The target is a DUF3168 domain-containing protein from Xanthobacter, and the sequence shown may be only one domain of it.

Target sequence: MSARPEATIVDLLSAKLAALVFSPAIPIAWPHVPFTPPASPRLWLEAWPMFNTTGNLFLGNGDPSLHLGIMQVTVVSPLGEGATPALGIAEQVAAHFAKGTRLQSEDVDLRIYEKPSISTPFKDEGDLRTAVSIRWRVVI

Starting binder, a 90-residue minibinder: SEKELEEMVDSGLASLPTMVKYILKKFIDKEGEPGPLSFKIAKRILSLFTDEELLFNFFKNQAAVNGYDLSDEEIKEFIEELKEFVKKNQ

Structure prediction before any mutation:
Amino acid sequence: MSARPEATIVDLLSAKLAALVFSPAIPIAWPHVPFTPPASPRLWLEAWPMFNTTGNLFLGNGDPSLHLGIMQVTVVSPLGEGATPALGIAEQVAAHFAKGTRLQSEDVDLRIYEKPSISTPFKDEGDLRTAVSIRWRVVI
Amino acid sequence: SEKELEEMVDSGLASLPTMVKYILKKFIDKEGEPGPLSFKIAKRILSLFTDEELLFNFFKNQAAVNGYDLSDEEIKEFIEELKEFVKKNQ
Repeated sequence: MSARPEATIVDLLSAKLAALVFSPAIPIAWPHVPFTPPASPRLWLEAWPMFNTTGNLFLGNGDPSLHLGIMQVTVVSPLGEGATPALGIAEQVAAHFAKGTRLQSEDVDLRIYEKPSISTPFKDEGDLRTAVSIRWRVVI
Repeated sequence: SEKELEEMVDSGLASLPTMVKYILKKFIDKEGEPGPLSFKIAKRILSLFTDEELLFNFFKNQAAVNGYDLSDEEIKEFIEELKEFVKKNQ
């Protein structure tokens, strides 16, 4: 069993997201890391890994545990350009984490078990926000 | 400081952006000799990838974000140097 499964999960998801190529590059705001929003263009991603309930697959001691969670990636984009550019970016994020994606490090074997979902874009505090919800699971 | 970073790496509290910035300074900027901390960080980052294309894209993006202007060949050379360093220090 990994001594640091939650940190490894975050690192795997973060490394995968940071390997997504955009031209020009789109900055990523990581949780609890200082970030200055860009001004031109006013466009960035926000990554929020979230942990859910840990469950046991079997009753025996030493049997695998199921860790479930979500990484929400929010596309933050300019108002006034319509929803299509933001949805295009969100679709690329979703495709990068397509159902069946497998990420591995140490004892962690992470799977994306559902097609990521994309929210309807909405206005918040002067920006357009479009959320991509990426459901992952890890059996340890 | 390097000591603080090492403590964070050992405890699993070092963020991926911080570890990447350190490794770029050591291997691109040649900021001192790579040592035990460099090995821990390099091994950790490389362990996150089983796909060479993703590893290349990751470092290409990270170099750009950190203000390095590196060609694709320079990125490939950096990755090979990093892998060789990890192999030699196992």

All structures and binding outcomes below come from computation; none has been measured.

## Round 1: L48G

The starting binder serves as the first parent sequence, and a variant replaces it only when predicted to bind better. The first mutation, L48G, falls in the binder's helix 3, where L48 lies against the target's D11, L12 and A15. Glycine removes the whole side chain. Binding by the L48G variant is predicted to trail that of the parent sequence by a wide margin, so the parent is retained. The model no longer places the binder on the target with confidence, and G48 has no reliable contacts to report. The likely reason is the loss of a nonpolar side chain that covers L12 and A15.

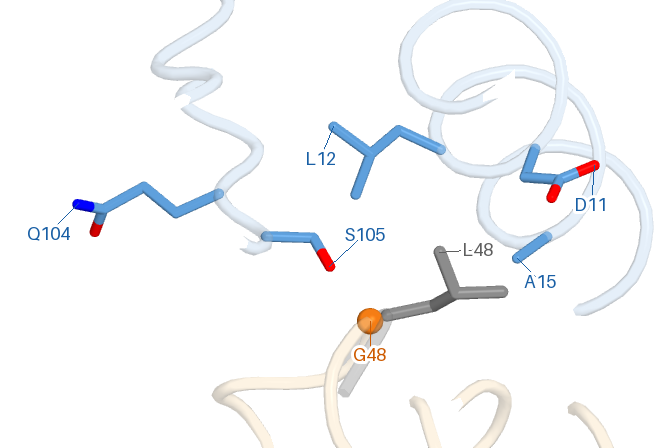
Close-up of L48G laid onto the earlier design's pose, with the old side chain in gray, the new residue in orange and the target's D11, L12, A15, Q104 and S105 in blue. The close-ups each come from a single predicted structure, whose polar contacts are dashed; only those that persist from model to model count as bonds in the text.

## Round 2: V9T

V9 sits in helix 1 of the binder and has no lasting contact with the target. V9T exchanges a nonpolar side chain for a polar one of similar size. Applied to the parent sequence, V9T is predicted to be binding-neutral, and the parent is unchanged. T9 does not reach the target either, which probably explains why so little happens.

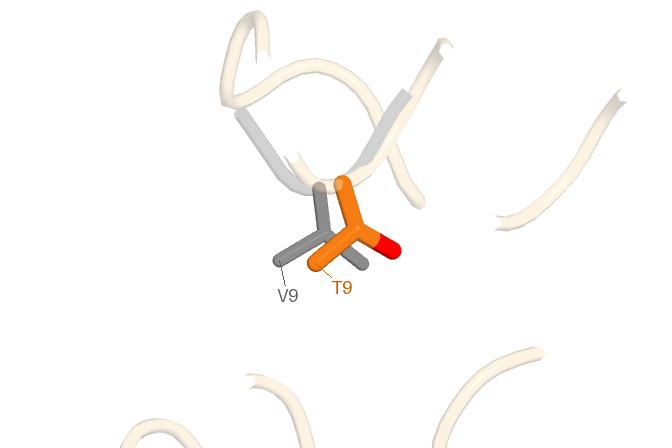
Close-up of V9T, with no target residue near enough to be drawn.

## Round 3: L48Y+F49L

Two neighboring positions change together. L48 touches the target's D11, L12 and A15, while F49, in the loop that follows helix 3, rests on A15. The pair puts an aromatic ring at 48 and removes one at 49. In silico, L48Y+F49L should sharply lower affinity for the target, and the parent sequence stands. Neither new residue has a dependable placement. One plausible reason is that the larger, partly polar tyrosine suits the nonpolar surface around L12 and A15 less well than leucine, but the two mutations cannot be separated.

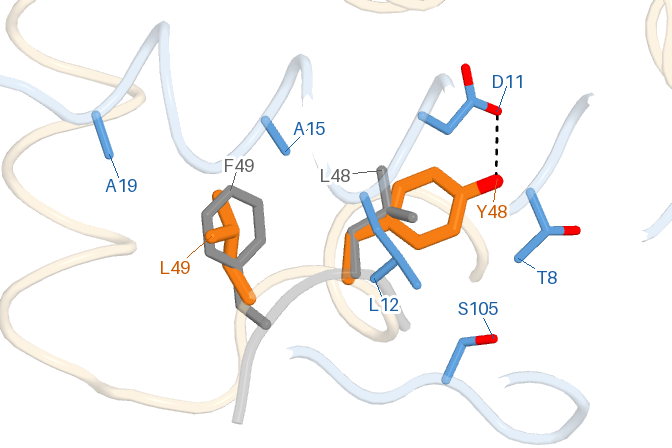
Close-up of L48Y+F49L with the target's T8, D11, L12, A15, A19 and S105.

## Round 4: R44W+Q62R

R44, in helix 3, forms salt bridges with the target's D11 and E106, although it also lies near the like-charged R4. Q62, in helix 4, makes only slight contact with the target's A18. R44W replaces a positive charge with a large aromatic side chain, and Q62R adds a positive charge elsewhere. Given R44W+Q62R, the variant is expected to fall far short of the parent sequence in binding the target. The parent is kept. The predicted complex loses its definition, so no new contacts can be read. Tryptophan cannot replace arginine's charge pairing with D11 and E106, which may contribute, though Q62R could also matter.

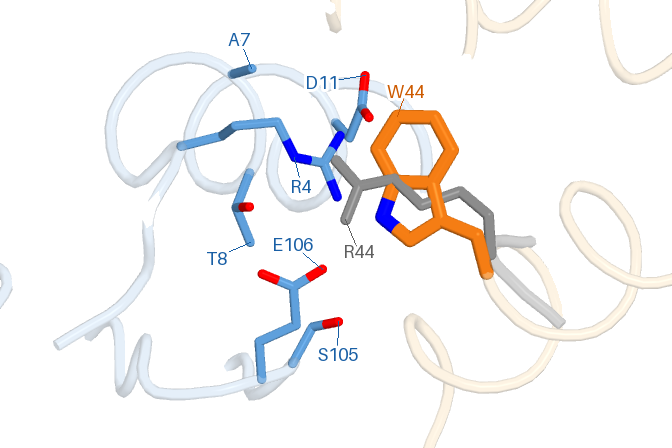
Close-up of R44W laid onto the earlier design's pose, with the target's R4, A7, T8, D11, S105 and E106.

## Round 5: G12Q

G12 lies in the loop between helices 1 and 2 and only grazes the target's R4 and A7. G12Q gives this position a long, polar side chain. Under the G12Q variant, interaction with the target is predicted to be unaffected, and the parent sequence remains in place. Yet the contacts do change: the Q12 side chain hydrogen-bonds to the backbone of R4 and to E106, and it also lies against R4. Meanwhile, the binder's R44 is no longer listed close to R4. Perhaps the new polar bonds merely replace bonds to water, leaving little net gain.

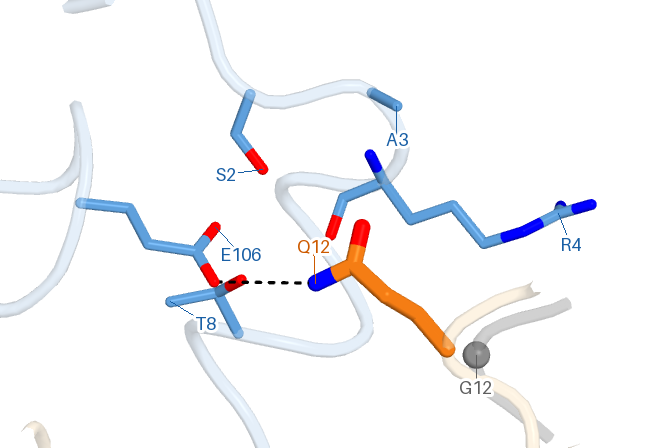
Close-up of G12Q with the target's S2, A3, R4, T8 and E106.

## Round 6: R44I+F49H+N61Q

This round alters three contact positions. R44 pairs with the target's D11 and E106, F49 covers A15, and N61, in helix 4, uses its side chain to hydrogen-bond to the backbone of A18 and L20. The replacements are an uncharged isoleucine, a more polar histidine and a glutamine one carbon longer than asparagine. Binding by the R44I+F49H+N61Q variant is predicted to trail that of the parent sequence by a large margin, and the parent carries on. The binder's position becomes uncertain, and none of the three new residues has a trustworthy contact. Loss of the charge at 44 is one possible cause, but the bundle does not show which mutation does the damage.

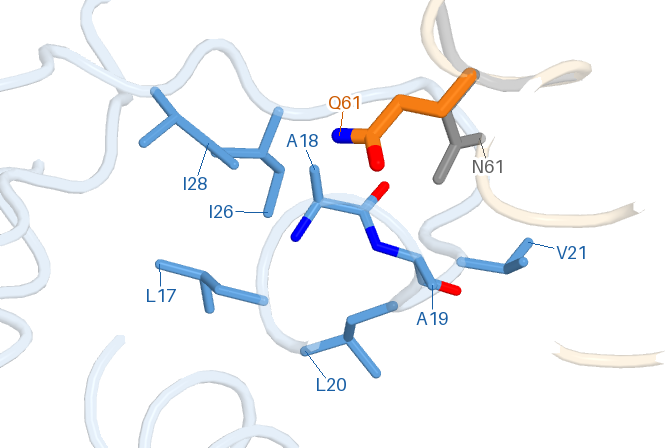
Close-up of N61Q laid onto the earlier design's pose, with the target's L17, A18, A19, L20, V21, I26 and I28.

## Round 7: L16Y+N57D

L16, at the start of helix 2, touches the target's S14 and A15. N57, in helix 4, lies against A19 and V21. L16Y enlarges the first side chain, and N57D adds a negative charge at the second. Applied to the parent sequence, L16Y+N57D is predicted to disfavor binding strongly, so the parent does not change. The model finds no dependable arrangement for either new residue. A charge facing nonpolar A19 and V21 is a reasonable suspect, as is the bulk of tyrosine at 16; the round cannot choose between them.

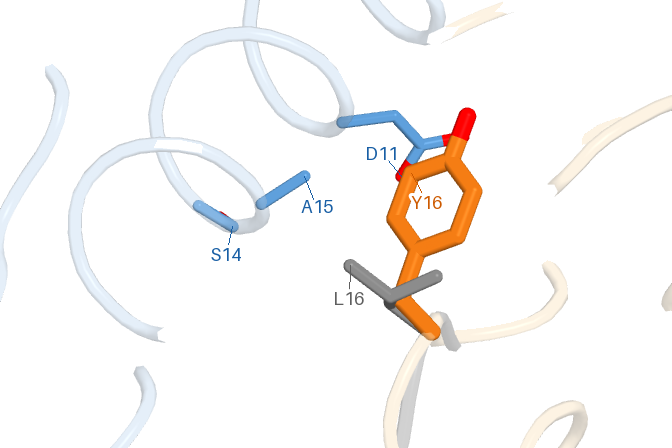
Close-up of L16Y laid onto the earlier design's pose, with the target's D11, S14 and A15.

## Round 8: L54D

L54, in helix 4, rests on the target's A19. L54D trades this nonpolar side chain for a smaller, negatively charged one. In silico, L54D should raise affinity for the target, and the variant becomes the new parent sequence. D54 still touches A19 and now forms a salt bridge with the target's K16. Elsewhere, the contact between the binder's P17 and the target's W30 weakens. Because the mutation is tested alone, the predicted gain belongs to it, and the opposite charges of D54 and K16 are the likely source.

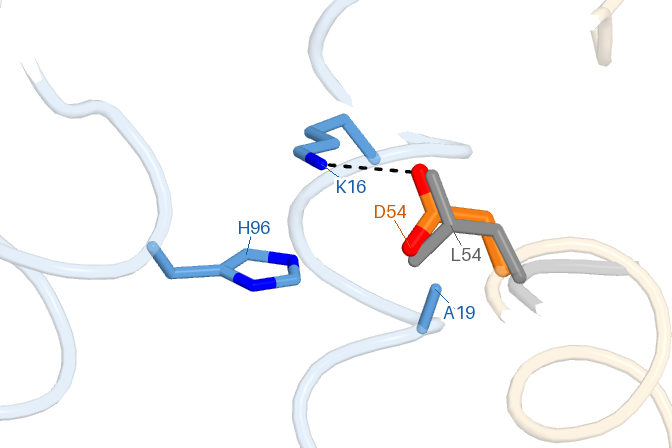
Close-up of L54D with the target's K16, A19 and H96.

## Round 9: G12W+F49H+N57Y

Starting from the D54 parent, this round changes G12, which has little contact with the target, F49, which covers A15, and N57, which lies against A19 and V21. Two positions gain large aromatic side chains, while 49 receives histidine. Given G12W+F49H+N57Y, the variant is expected to fall far short of the parent sequence in binding the target. The parent stays. No reliable pose emerges, so the new contacts are unknown. Added bulk at 57 may be hard to accommodate beside A19 and V21, but the share of each mutation is unresolved.

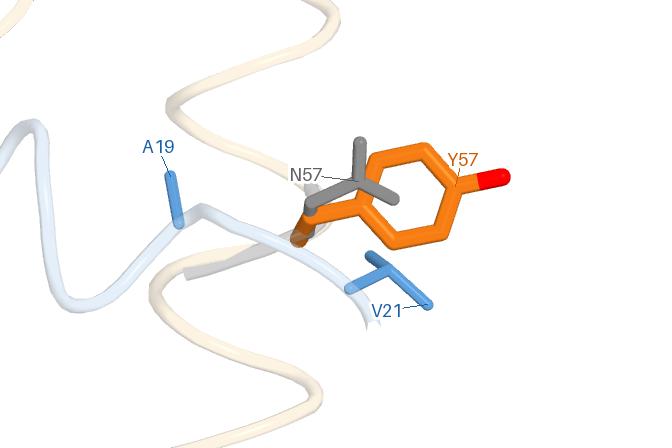
Close-up of N57Y with the target's A19 and V21.

## Round 10: E77K

E77 belongs to helix 5 and has no stable contact with the target. E77K reverses its charge from negative to positive. Under the E77K variant, interaction with the target is predicted to be unaffected, and the parent sequence continues. K77 also remains away from the target, so the charge reversal probably has no close partner to act on.

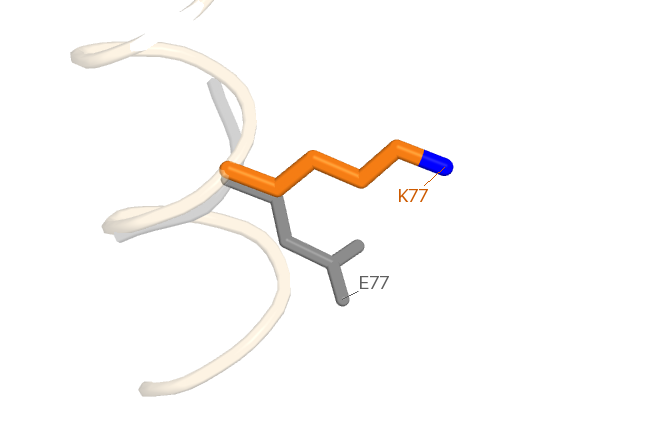
Close-up of E77K, with no target residue near enough to be drawn.

## Round 11: L16I+F58V+N61L

Three interface residues change here. L16 touches the target's S14 and A15; F58, in helix 4, covers A15, A18 and A19; and N61 hydrogen-bonds through its side chain to the backbone of A18 and L20. Isoleucine alters the shape at 16, valine shrinks 58 and removes its ring, and leucine makes 61 nonpolar. Binding by the L16I+F58V+N61L variant is predicted to trail that of the parent sequence by far, leaving the parent in place. The binder loses its confident placement. Leucine cannot form the hydrogen bonds of N61, and valine covers less surface than phenylalanine; either loss could contribute.

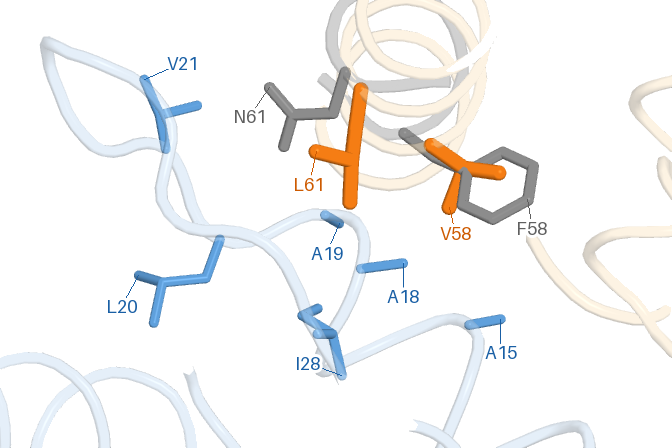
Close-up of N61L and F58V laid onto the earlier design's pose, with the target's A15, A18, A19, L20, V21 and I28.

## Round 12: L16V+L48I

Both mutations replace leucine with another branched, nonpolar residue. L16 touches the target's S14 and A15, and L48 lies against D11, L12 and A15. Applied to the parent sequence, L16V+L48I is predicted to disfavor binding strongly, and the parent is not replaced. Neither V16 nor I48 has a contact that can be trusted. Since both positions stay nonpolar, side-chain shape or size is the likelier issue, at one site or both.

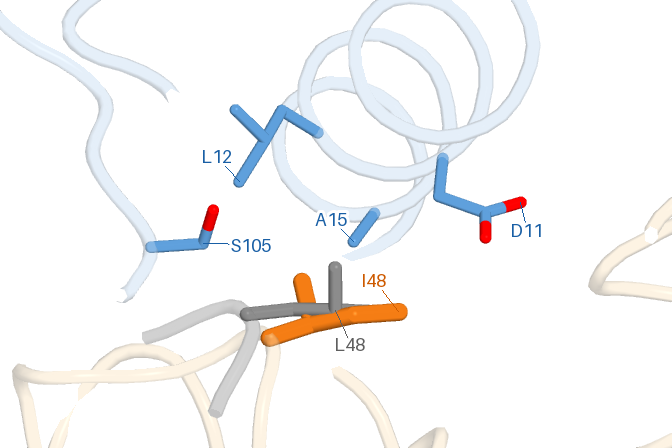
Close-up of L48I with the target's D11, L12, A15 and S105.

## Round 13: L48F

L48 is tested alone again, this time with an aromatic replacement. The leucine contacts the target's D11, L12 and A15. In silico, L48F should lower affinity for the target, a plain loss but not one of the largest, and the parent sequence is kept. The binder remains placed, and F48 touches all three of those residues plus S105. More contact therefore does not mean better predicted binding. The larger ring may simply fit less comfortably than leucine.

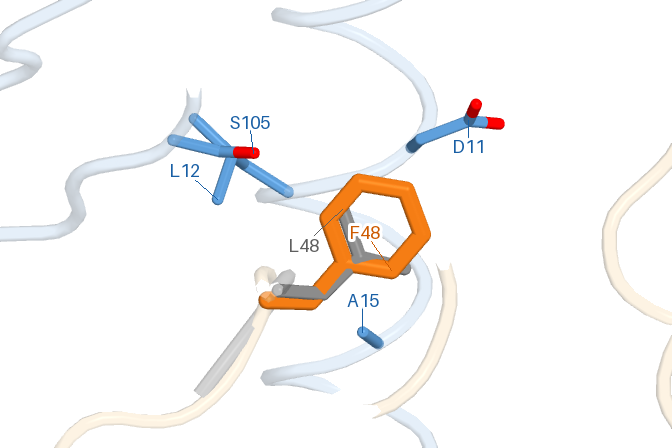
Close-up of L48F with the target's D11, L12, A15 and S105.

## Round 14: P17F+I28D

P17, near the start of helix 2, has only a faint contact with the target's W30 in the current parent. I28, farther along the same helix, has no steady contact. P17F introduces a large aromatic side chain, and I28D replaces a nonpolar side chain with a charged one. Given P17F+I28D, the variant is expected to surpass the parent sequence in binding the target, and it becomes the new parent. F17 now lies firmly against W30, while D28 remains out of contact. Aromatic contact with W30 is the likeliest contribution visible at the interface, though the effect of I28D is not isolated.

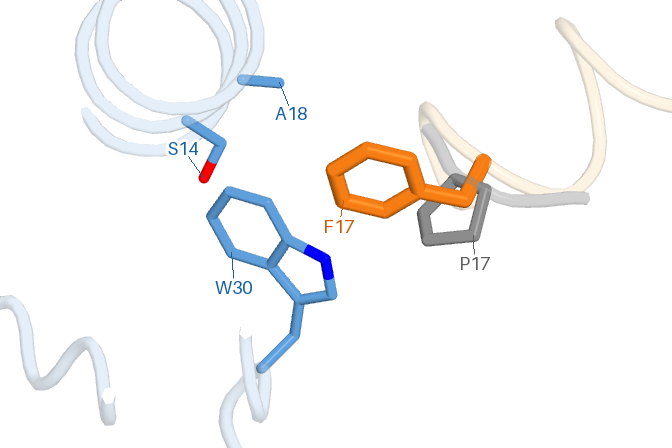
Close-up of P17F with the target's S14, A18 and W30.

## Round 15: F58Y

F58 covers the target's A15, A18 and A19 from helix 4. F58Y keeps the aromatic ring and adds a hydroxyl group. Under the F58Y variant, interaction with the target is predicted to be disfavored, and the parent sequence is retained. Y58 touches the same three alanines, so the contact list alone does not explain the loss. A polar hydroxyl near this nonpolar surface, without a listed hydrogen bond, may carry a cost.

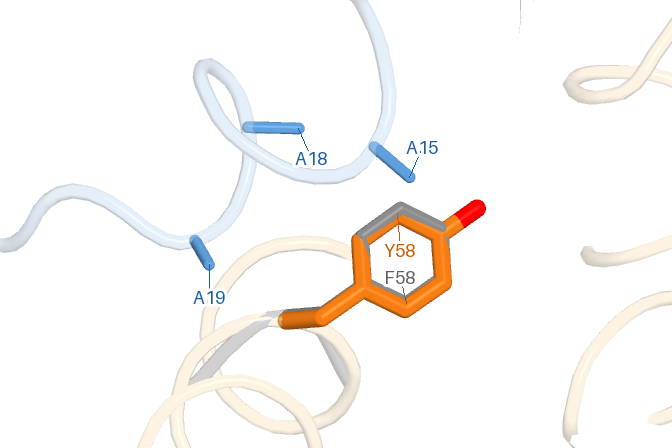
Close-up of F58Y with the target's A15, A18 and A19.

## Round 16: A14S+T50N

A14, in the loop before helix 2, does not steadily contact the target. T50, in the loop between helices 3 and 4, lightly meets the target's R102 and Q104. Both mutations introduce small polar side chains. Binding by the A14S+T50N variant is predicted to resemble that of the parent sequence, which therefore stays. S14 remains out of contact, but the N50 side chain hydrogen-bonds to the backbone of Q104 and lies against that residue. The contacts do not show why this brings no predicted gain.

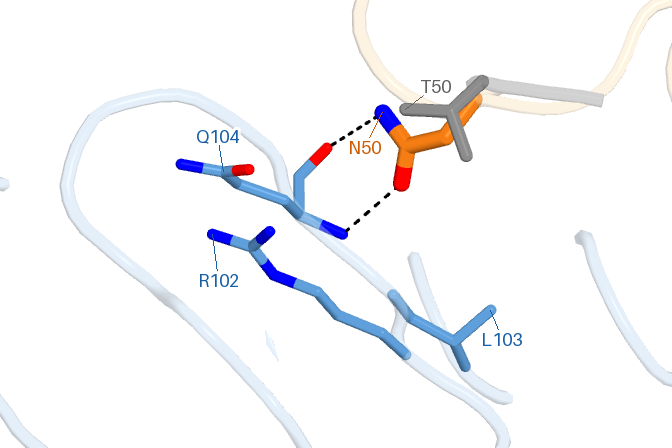
Close-up of T50N with the target's R102, L103 and Q104.

## Round 17: L13K+S15G+T50N

T50N returns, now with two mutations in the loop before helix 2. L13 and S15 have no steady contact with the target, and T50 again only brushes R102 and Q104. Applied to the parent sequence, L13K+S15G+T50N is predicted to favor binding, and this variant becomes the new parent. N50 repeats its side-chain hydrogen bond to the backbone of Q104, K13 comes only marginally near R4, and G15 makes no contact. The binder's F17 also gains contact with the target's A18. That added nonpolar contact may help, but no single mutation can claim the gain.

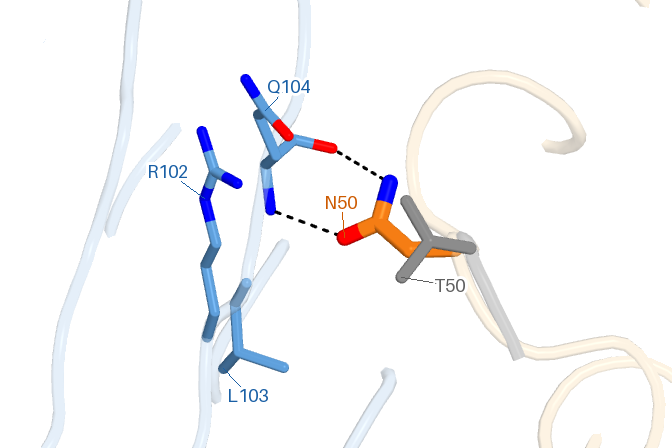
Close-up of T50N with the target's R102, L103 and Q104.

## Round 18: L48A+F49W

L48 touches the target's D11, L12 and A15, and F49 covers A15. L48A cuts the first side chain short, whereas F49W enlarges the second. In silico, L48A+F49W should greatly lower affinity for the target, so the parent sequence is unchanged. The placement of the binder becomes unreliable, along with any contacts of A48 and W49. Alanine's smaller nonpolar surface is a probable factor, but the influence of tryptophan cannot be excluded.

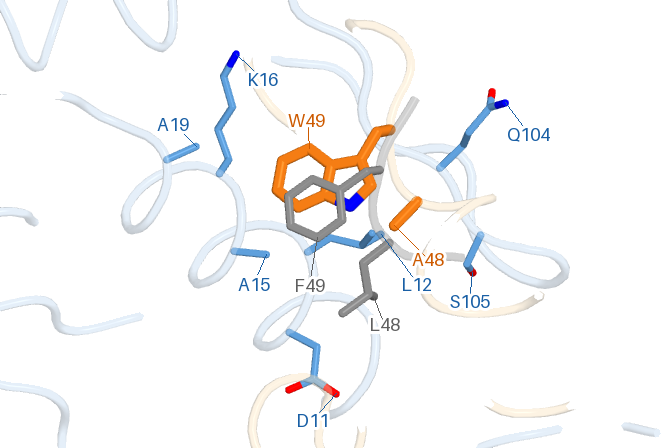
Close-up of L48A+F49W with the target's D11, L12, A15, K16, A19, Q104 and S105.

## Round 19: F49Y+D54N

F49 rests on the target's A15, while D54 forms a salt bridge with K16 and touches A19. F49Y adds a hydroxyl group to the ring, and D54N removes the negative charge. Given F49Y+D54N, the variant is expected to fall far short of the parent sequence in binding the target, and the parent is kept. Y49 still touches A15 and its side chain hydrogen-bonds to that residue's backbone. N54 keeps only the A19 contact, and the binder's N50 loses its hydrogen bond to the backbone of Q104. Loss of the charge pairing with K16 is a likely contributor, though F49Y may share the blame.

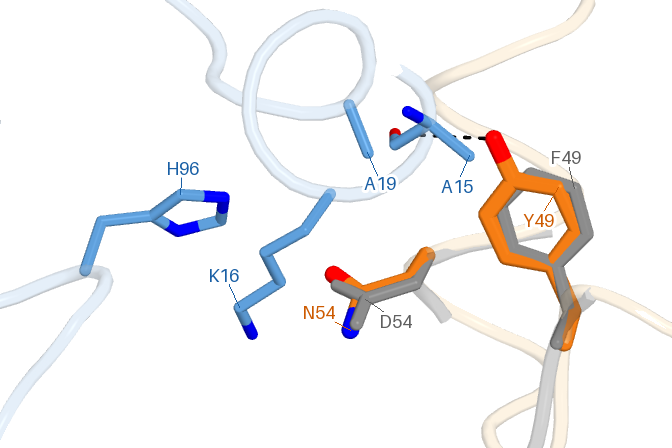
Close-up of D54N and F49Y with the target's A15, K16, A19 and H96.

## The resulting design

The best design overall is the parent sequence established in round 17. It differs from the starting binder by L13K, S15G, P17F, I28D, T50N and L54D, and it is predicted to bind far better than that starting point, with a confidently modeled interface.

Final binder: SEKELEEMVDSGKAGLFTMVKYILKKFDDKEGEPGPLSFKIAKRILSLFNDEEDLFNFFKNQAAVNGYDLSDEEIKEFIEELKEFVKKNQ

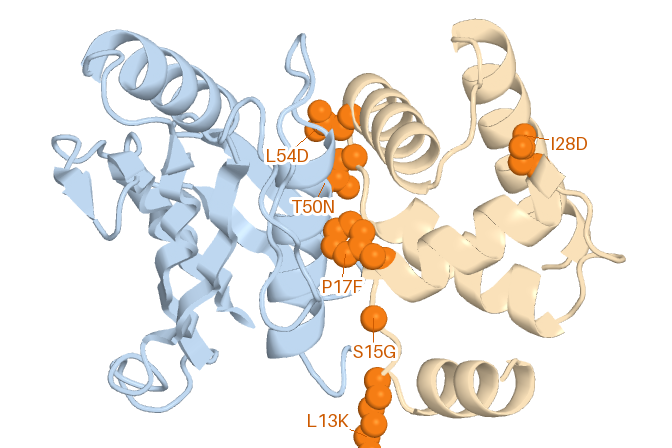
The whole final complex, with the target in pale blue, the binder in pale orange and the side chains that differ from the start as orange spheres.

## What this target wants from a binder

The predictions favor a nonpolar core facing the target helix that carries L12, A15, A18 and A19. Leucine at 48 is the best-supported choice: glycine and phenylalanine each reduce predicted binding when tested alone, and the alanine, isoleucine and tyrosine variants also fare poorly, though always with a second mutation. Phenylalanine at 58 is favored over tyrosine, so an aromatic ring without a hydroxyl suits the three alanines. Leucine at 16 and phenylalanine at 49 are worth keeping, but every replacement there was tested in combination, so their individual importance is less certain.

Around this core, matched polarity matters. Aspartate at 54 offers a negative charge to the target's K16, and its introduction alone is predicted to help. Asparagine at 61 can hydrogen-bond to the backbone of A18 and L20, and S47, never altered, bonds to S105 through both its backbone and its side chain. N57 sits against A19 and V21; neither a charged nor a bulky aromatic replacement looks promising, again only in combinations. Arginine at 44 pairs with D11 and E106 in the starting design, but it is not among the main contacts of the final one, so its role is less settled.

At the edge, a large aromatic side chain at 17 suits W30, while asparagine at 50 can reach the backbone of Q104. The first appears in an improved pair, and the second in both a neutral and an improved combination, so neither has proven value alone.

The predictions advise against trimming or enlarging L48, adding polarity at F58 without a partner, and removing the charge at D54. They also caution against counting contacts: L48F gains one and is predicted to bind worse, while G12Q gains hydrogen bonds without a predicted benefit. Positions away from the target, such as 9 and 77, tolerate the changes tried but offer little obvious leverage.